The target was the thiosulfate sulfurtransferase GlpE from Actinomycetes: MSYAGDITPQAAWELLQSNPDAVLVDVRTHAEWQYVGVPDTSGIDRPTHLIEWVSYPDGARNTDFVDELKAAGVDGDRPVVFLCRSGQRSIGAAEAATAAGIGPSYNVLDGFEGATDADGHRGAVGWRAVGLPWRQS

The starting binder was a nanobody of 118 residues: EVQLVESGGGLVQAGGSLRLSCAASGFLSSNYNIGWYRQAPGKQRVVVASIISESFTWYPDSVKGRFTISRDNAKNTVYLQMNSLKPEDTAVYYCAKASDAFGPFTHWGQGTQVTVSS

Co-folded model of the target and the binder:
Amino acid sequence: MSYAGDITPQAAWELLQSNPDAVLVDVRTHAEWQYVGVPDTSGIDRPTHLIEWVSYPDGARNTDFVDELKAAGVDGDRPVVFLCRSGQRSIGAAEAATAAGIGPSYNVLDGFEGATDADGHRGAVGWRAVGLPWRQS
Amino acid sequence: EVQLVESGGGLVQAGGSLRLSCAASGFLSSNYNIGWYRQAPGKQRVVVASIISESFTWYPDSVKGRFTISRDNAKNTVYLQMNSLKPEDTAVYYCAKASDAFGPFTHWGQGTQVTVSS
């Protein structure tokens, strides 16, 4: 398999709560972390790592991504949950982690904000929409 | 129809200044991340500035402190003020519109040539 699979935000939260080795990796850009907000796993004492899959604003691939994962202690046989804006970038991140022997690596369906709906709005699905903890600066 | 039209390019001596303009039509530029790219001969196109709002701009280190992006919402126009120009800044400069504040750039103008002589 190219990665361990897709999971819902609720299933990701349950995995983080139940497994002390599990970590969350938010692979959005630093602009999104600063401007939109971030997931907050402090209430369950699990790390959230902020490591860009692509750079802001040009979208270039972060070729150091796997090295940055390992430098943050995200390596080896542990559940890793990858989260992006709407569940697309985090597939690539989970695949890269899996290829590097890190995992099981999961993609969070719908991401932090969700995809746009028929009216062009985000927020109908995803981490925030289902009421999981998050904060803004 | 989304259109971006750059102007203000030209020939300038090293140390000089130019202001580029990007006139937007078919959309409100204030709703999107707008960027300036440049492409030197034989090089890849690279981003040199972007603006989501007056308080949220971005620059690579190579131009930080010399280039300033700004927007006039009344004119639906984005500017790039380029100061302390160097021969390395010689390029075709493109204005670009992203799909939203954080999405990929999807539309480009036709570009304006900037040439910095030593």
């Amino acid at each position: 398999m190219s990665y361990a699979g897709d999971i819902t935000p609720q299933a990701a939260w349950e995995l983080l709560q139940s497994n002390p080795d599990a970590v969350l990796v938010d692979v959005r850009t630093h602009a999104e972390w600063q401007y939109v907000g971030v997931p907050d796993t402090s209430g369950i004492d699990r790390p959230t790592h902020l490591i860009e899959w692509v750079s802001y604003p040009d979208g270039a691939r972060n070729t150091d991504f796997v090295d940055e994962l390992k430098a943050a202690g995200v390596d080896g046989d542990r559940p890793v949950v990858f989260l992006c804006r709407s569940g697309q970038r985090s597939i690539g991140a989970a695949e890269a982690a899996t290829a590097a022997g890190i995992g099981p690596s999961y993609n969070v369906l719908d991401g932090f904000e969700g995809a746009t709906d028929a009216d062009g709005h985000r927020g109908a699905v995803g981490w925030r929409a289902v009421g999981l903890p998050w904060r803004q600066s | 129809e989304v259109q971006l039209v750059e102007s203000g390019g030209g020939l300038v001596q090293a140390g000089g200044s130019l202001r580029l303009s990007c006139a937007a039509s078919g959309f409100l530029s204030s709703n999107y991340n707008i960027g300036w790219y440049r492409q030197a001969p034989g090089k890849q196109r690279v981003v040199v500035a972007s603006i989501i709002s007056e308080s949220f701009t971005w620059y690579p280190d190579s131009v930080k402190g010399r280039f300033t992006i700004s927007r006039d919402n009344a004119k639906n126009t984005v500017y790039l003020q380029m100061n302390s120009l160097k021969p390395e800044d010689t390029a075709v400069y493109y204005c670009a519109k992203a799909s939203d504040a954080f999405g990929p750039f999807t539309h480009w103008g036709q570009g304006t040539q900037v040439t910095v002589s030593s």

The site on GlpE combined a largely nonpolar patch (Ala31, Tyr35, Val36), a loop bearing Tyr56 and Pro57, and the basic residues Arg85 and Arg122. The nanobody met it mainly through its CDR2 and CDR3 loops. Numbering is sequential along each chain and follows no antibody scheme. All structures and outcomes described here were computed, not measured.

## Step 1: Ser53 and Ala101

Binder Ser53 was changed to Gly and Ala101 to Asp; neither had steadily touched the target. With these mutations, predicted affinity fell. No reliable pose emerged, so contacts could not explain the loss, and the starting sequence remained the working design.

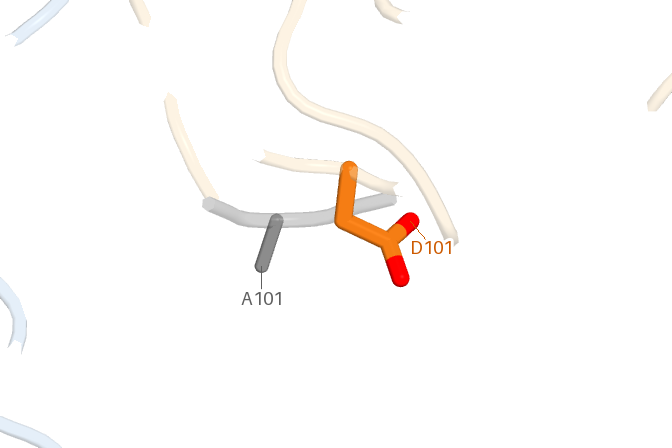
Ala101 to Asp, overlaid on the earlier pose, with the old side chain gray and the new orange; target residues, blue in close-ups, are too distant to appear. In every panel, a dashed line is a polar contact in that particular model; the text follows the consensus of the predictions, so the two can differ.

## Step 2: Phe56 and Ala101

Binder Phe56, which rested against target Ala31, Tyr35 and Tyr56, was changed to Tyr, alongside Ala101 to Asp. Owing to this pair, the modelled complex weakened. Its geometry was uncertain, neither mutation could be blamed alone, and both were dropped.

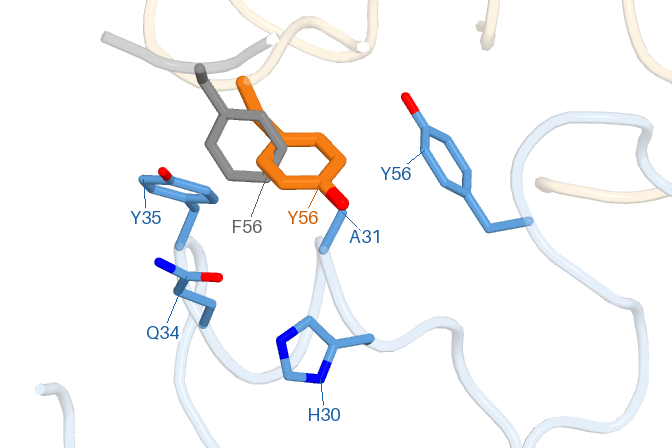
Phe56 to Tyr, with target Ala31, Gln34, Tyr35 and Tyr56.

## Step 3: Asp100 and Phe102

Binder Asp100, salt-bridged to target Arg85 and Arg122, was changed to Pro, and Phe102, seated on the nonpolar patch, to Tyr. With both in place, the binder was predicted to fall far short of the working design. It found no dependable pose, plausibly because proline removed the charge pairing or the added hydroxyl was costly to bury.

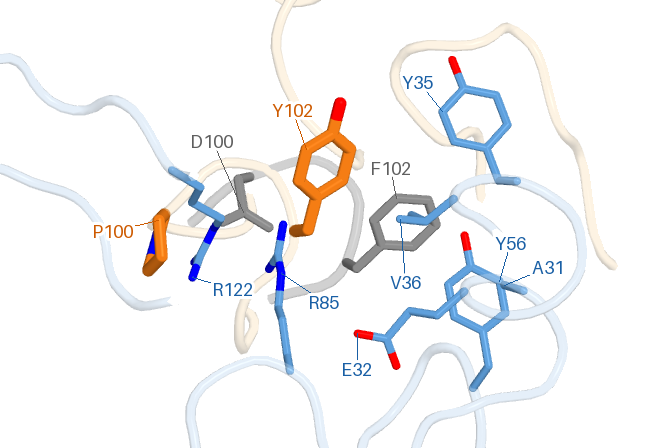
Phe102 to Tyr and Asp100 to Pro, overlaid on the earlier pose, with target Tyr35, Arg85 and Arg122.

## Step 4: Asn33 and Phe56

Binder Asn33 to Val accompanied Phe56 to Tyr. Both old residues had touched target Tyr56, the asparagine through a hydrogen bond. With these mutations, computed affinity dropped steeply. Valine could not have made that side-chain bond, but without a trustworthy pose the cause stayed open.

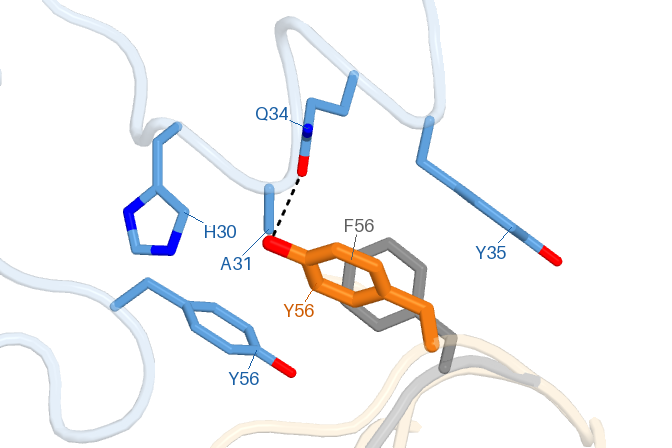
Phe56 to Tyr, near target His30, Ala31, Gln34, Tyr35 and Tyr56.

## Step 5: Ile52 and Phe56

Binder Ile52, which also leaned on target Tyr56, was changed to Phe, again with Phe56 to Tyr. Owing to the pair, the predicted complex weakened greatly, and the binder could not be placed reliably. Two enlarged side chains may have crowded an otherwise unchanged CDR2.

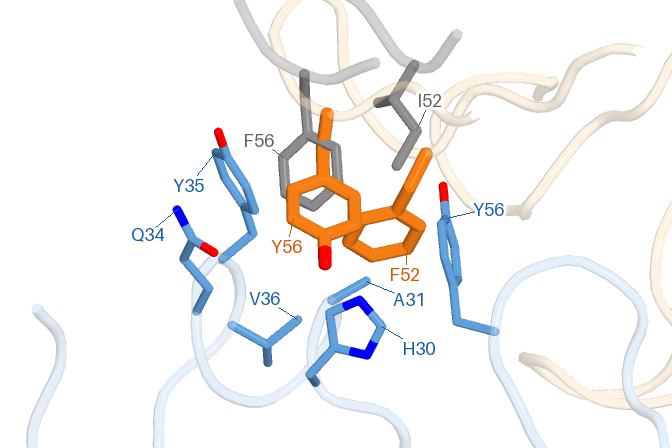
Phe56 to Tyr and Ile52 to Phe, with target Ala31, Tyr35, Val36 and Tyr56.

## Step 6: Ile52, Ser53, Phe56 and Ala101

This step combined Ile52 to Phe, Ser53 to Gly, Phe56 to Tyr and Ala101 to Asp. Of the old binder residues, only Ile52 and Phe56 had made steady contact. With all four in place, the binder far outperformed the starting sequence in prediction and became the working design.

The pose shifted. Binder Phe52 covered target Ala31, Glu32, Tyr35, Val36, Tyr56 and Arg85, largely the former seat of binder Phe102. Binder Tyr56 hydrogen-bonded to target Gln34, while Gly53 only grazed target Tyr35. Binder Asp101 formed a salt bridge with target Arg89 and hydrogen bonds to the backbone of Arg85, Ser86, Gln88 and Arg89, whose amide groups would suit a carboxylate.

These were exactly the mutations that had lost as separate pairs in steps 1 and 5. They probably cooperated, perhaps with glycine giving the rings room while aspartate anchored the new orientation.

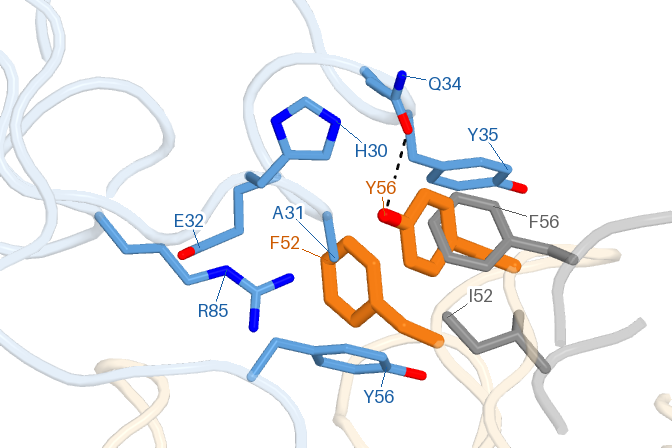
Phe56 to Tyr and Ile52 to Phe, with target Ala31, Glu32, Gln34, Tyr35, Tyr56 and Arg85.

## Step 7: Asn31 and Asp101

Binder Asn31, hydrogen-bonded to target Arg85, Gly120 and Arg122, was changed to Tyr, and Asp101, the partner of target Arg89, to Gln. With these mutations, predicted affinity fell sharply. Neither new residue held a steady contact, and the pose moved, recovering some contacts of the starting design. The lost polar bonds had probably helped fix the orientation.

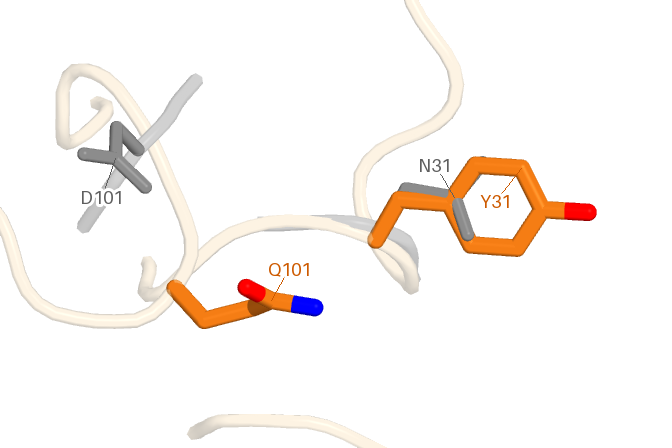
Asp101 to Gln and Asn31 to Tyr, with the old binder overlaid on the new pose and no target residue near enough to draw.

## Step 8: Gly53 and Tyr56

Binder Gly53, which skimmed target Tyr35, was changed to Asn, and Tyr56, bonded to target Gln34, to Ile. As a result, the modelled complex weakened considerably. Both replacements lay against target Tyr35, but the tyrosine's hydrogen bonds were gone. Packing apparently did not compensate for those bonds, or for the flexibility of glycine.

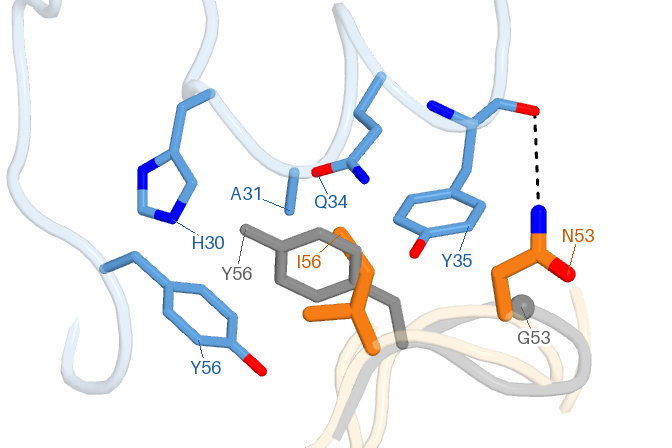
Tyr56 to Ile and Gly53 to Asn, with target Ala31, Gln34, Tyr35 and Tyr56.

## Step 9: Leu28, Gly53, Asp101 and Phe102

The mutations were Leu28 to Asn, Gly53 to Tyr, Asp101 to Glu and Phe102 to Asn. The leucine had touched target Gly120, and the phenylalanine target Thr29, Glu32, Tyr56 and Arg89. So altered, the binder was predicted to trail the working design badly. Glu101 kept the salt bridge but fewer hydrogen bonds, Asn102 reached only target Glu32, and Tyr53 met target Tyr35. Lost aromatic surface and an overlong acid may both have contributed.

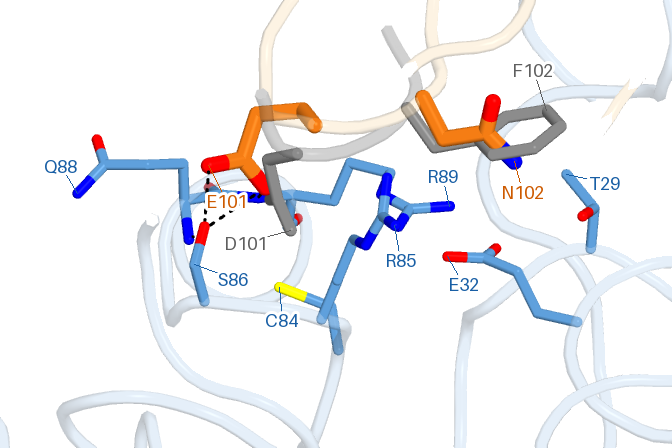
Asp101 to Glu and Phe102 to Asn, with target Thr29, Glu32, Ser86, Gln88 and Arg89.

## Step 10: Tyr32 and Asp100

Binder Tyr32, hydrogen-bonded to target Thr116, was changed to Leu, and Asp100, which engaged target Ser86 and Arg122, to Met. With this pair, expected affinity declined steeply. Leu32 made no lasting contact, and Met100 kept a backbone bond to Arg122 without the salt bridge. Nonpolar side chains seemed ill suited to this polar edge.

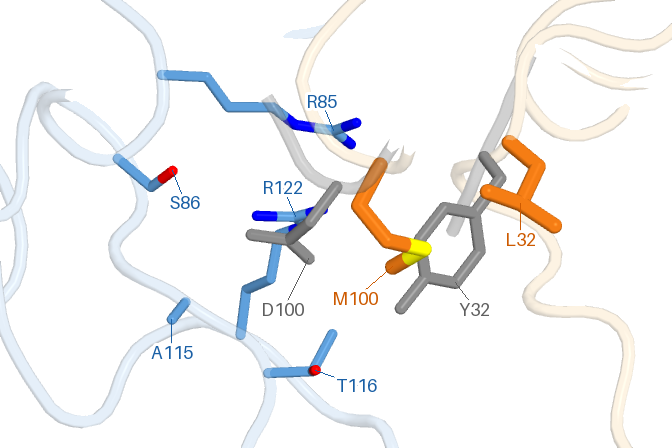
Asp100 to Met and Tyr32 to Leu, with target Ser86, Thr116 and Arg122.

## Step 11: Tyr56, Thr57, Asp100 and Phe102

Binder Tyr56 was changed to Arg, Thr57 to Gln, Asp100 to Gly and Phe102 to Leu. The threonine had been marginal, whereas the others had engaged target Gln34, Arg122 and Glu32, respectively. Owing to these mutations, the computed complex weakened greatly. No convincing pose remained, possibly because two rings and a charge were removed together.

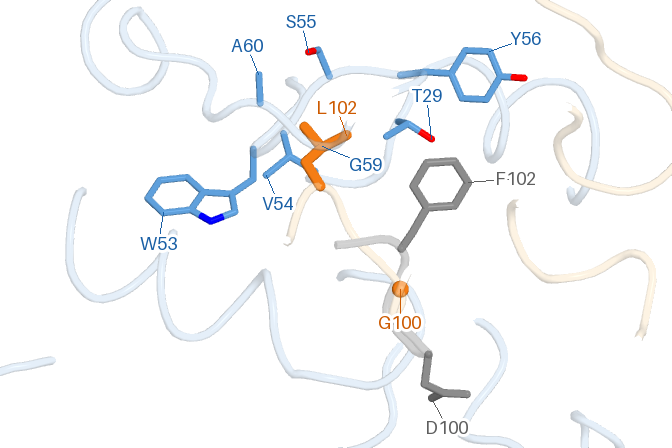
Phe102 to Leu and Asp100 to Gly, overlaid on the earlier pose, with target Thr29, Val54, Ser55 and Tyr56.

## Step 12: Phe52 and Asp100

Binder Phe52, on the nonpolar patch, and Asp100, paired with target Arg122, were each changed to Met. With both in place, the binder was predicted to perform far below the working design, and its placement became uncertain. Flexible methionine probably substituted poorly for the flat ring, the carboxylate or both.

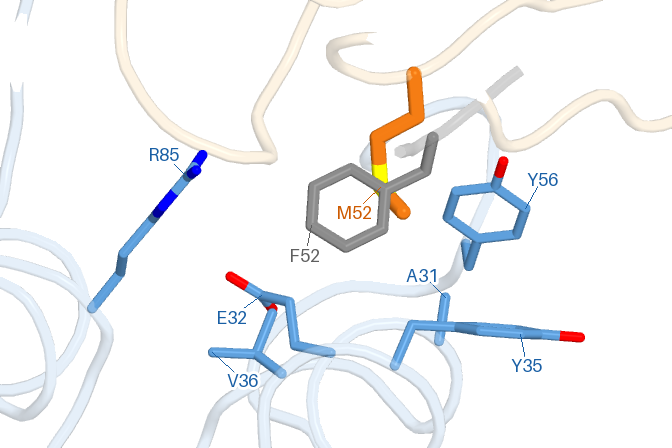
Phe52 to Met, with target Ala31, Glu32, Tyr35, Val36, Tyr56 and Arg85.

## Step 13: Leu28 and Asn33

Binder Leu28, against target Gly120, was changed to Ile, and Asn33, by then hydrogen-bonded to the backbone of target Pro57, to Val. With these mutations, predicted affinity rose, and both entered the working design.

Ile28 made no steady contact, but binder Val33 and Ser50 packed against target Tyr56. Binder Asp100 gained a salt bridge to target Arg85, although CDR1 lost hydrogen bonds. Better nonpolar cover of the tyrosine ring may have outweighed that loss, though neither mutation was tested alone. Val33 had belonged to a losing pair in step 4, so its value probably depended on pose and neighbours.

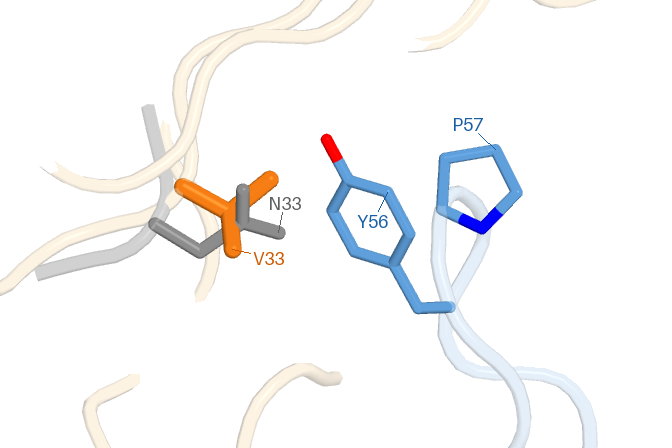
Asn33 to Val, with target Tyr56 and Pro57.

## Step 14: Phe52, Tyr56, Asp101 and Gly103

Binder Phe52 was changed to Thr, Tyr56 to Leu, Asp101 to Tyr and Gly103 to Ala. The rings had covered the nonpolar patch, the aspartate had met target Arg89, and the glycine had brushed target Gly59. Owing to this set, the modelled complex weakened severely and had no well-defined pose. Loss of both CDR2 rings was a plausible contributor.

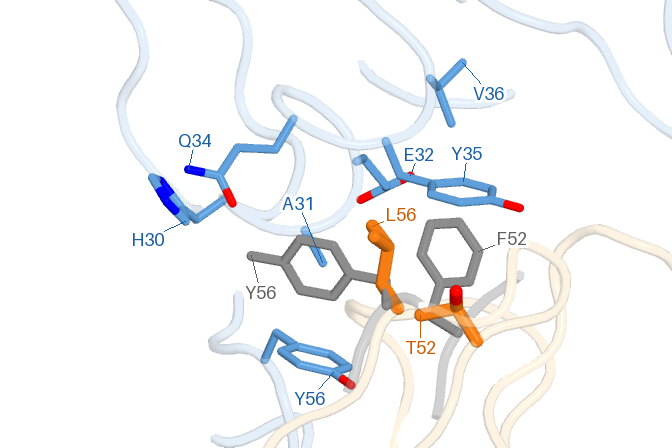
Phe52 to Thr and Tyr56 to Leu, overlaid on the earlier pose, with target Ala31, Gln34, Tyr35 and Tyr56.

## Step 15: Ser55, Thr57, Gly103 and Phe105

The mutations were Ser55 to Asn, Thr57 to Met, Gly103 to Pro and Phe105 to Leu. Only binder Phe105, against target Asp58, had made more than glancing contact. With these in place, the binder fell far behind the working design in prediction. Pro103 pressed on target Gly59, Leu105 lost contact, and binder Asp100 parted from target Arg85. Proline may have reshaped CDR3, though its effect was not isolated.

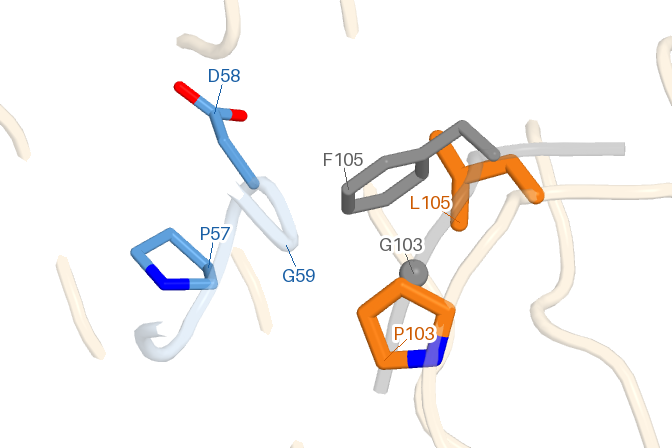
Gly103 to Pro and Phe105 to Leu, with target Pro57, Asp58 and Gly59.

## The resulting design

The best design carried the mutations of steps 6 and 13 and was predicted to bind far better than the start: EVQLVESGGGLVQAGGSLRLSCAASGFISSNYVIGWYRQAPGKQRVVVASIFGESYTWYPDSVKGRFTISRDNAKNTVYLQMNSLKPEDTAVYYCAKASDDFGPFTHWGQGTQVTVSS

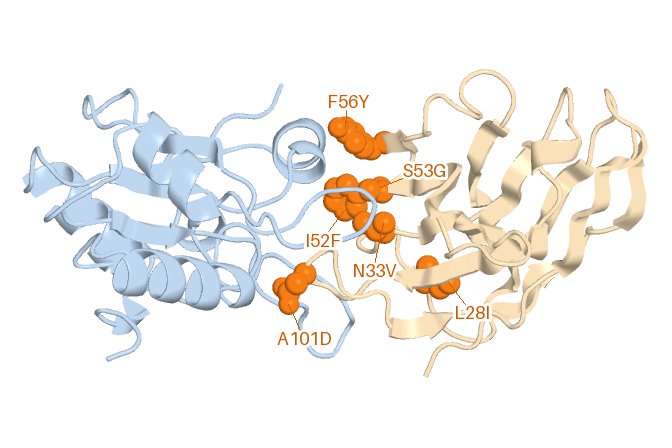
The final complex, with the target pale blue, the binder pale orange and the mutated side chains as orange spheres.

The predictions favored aromatic cover around target Ala31, Glu32, Tyr35 and Tyr56. The binder supplied it through Phe52, Phe102 and its own Tyr56, which also hydrogen-bonded to target Gln34. Binder Val33, Val47, Ser50, Trp58 and Phe105 lined the target loop from Tyr56 to Asp58. On the basic side, short acids were favored: binder Asp100 for target Arg85 and Arg122, and Asp101 beside target Arg89, although that last salt bridge was absent from the final model.

The predictions disfavored combinations that removed the rings at binder positions 52, 56, 102 or 105, replaced either aspartate, or enlarged Gly53 or Gly103. They favored Phe52, Gly53, Tyr56 and Asp101 as a set, even though every pair tried from it had lost.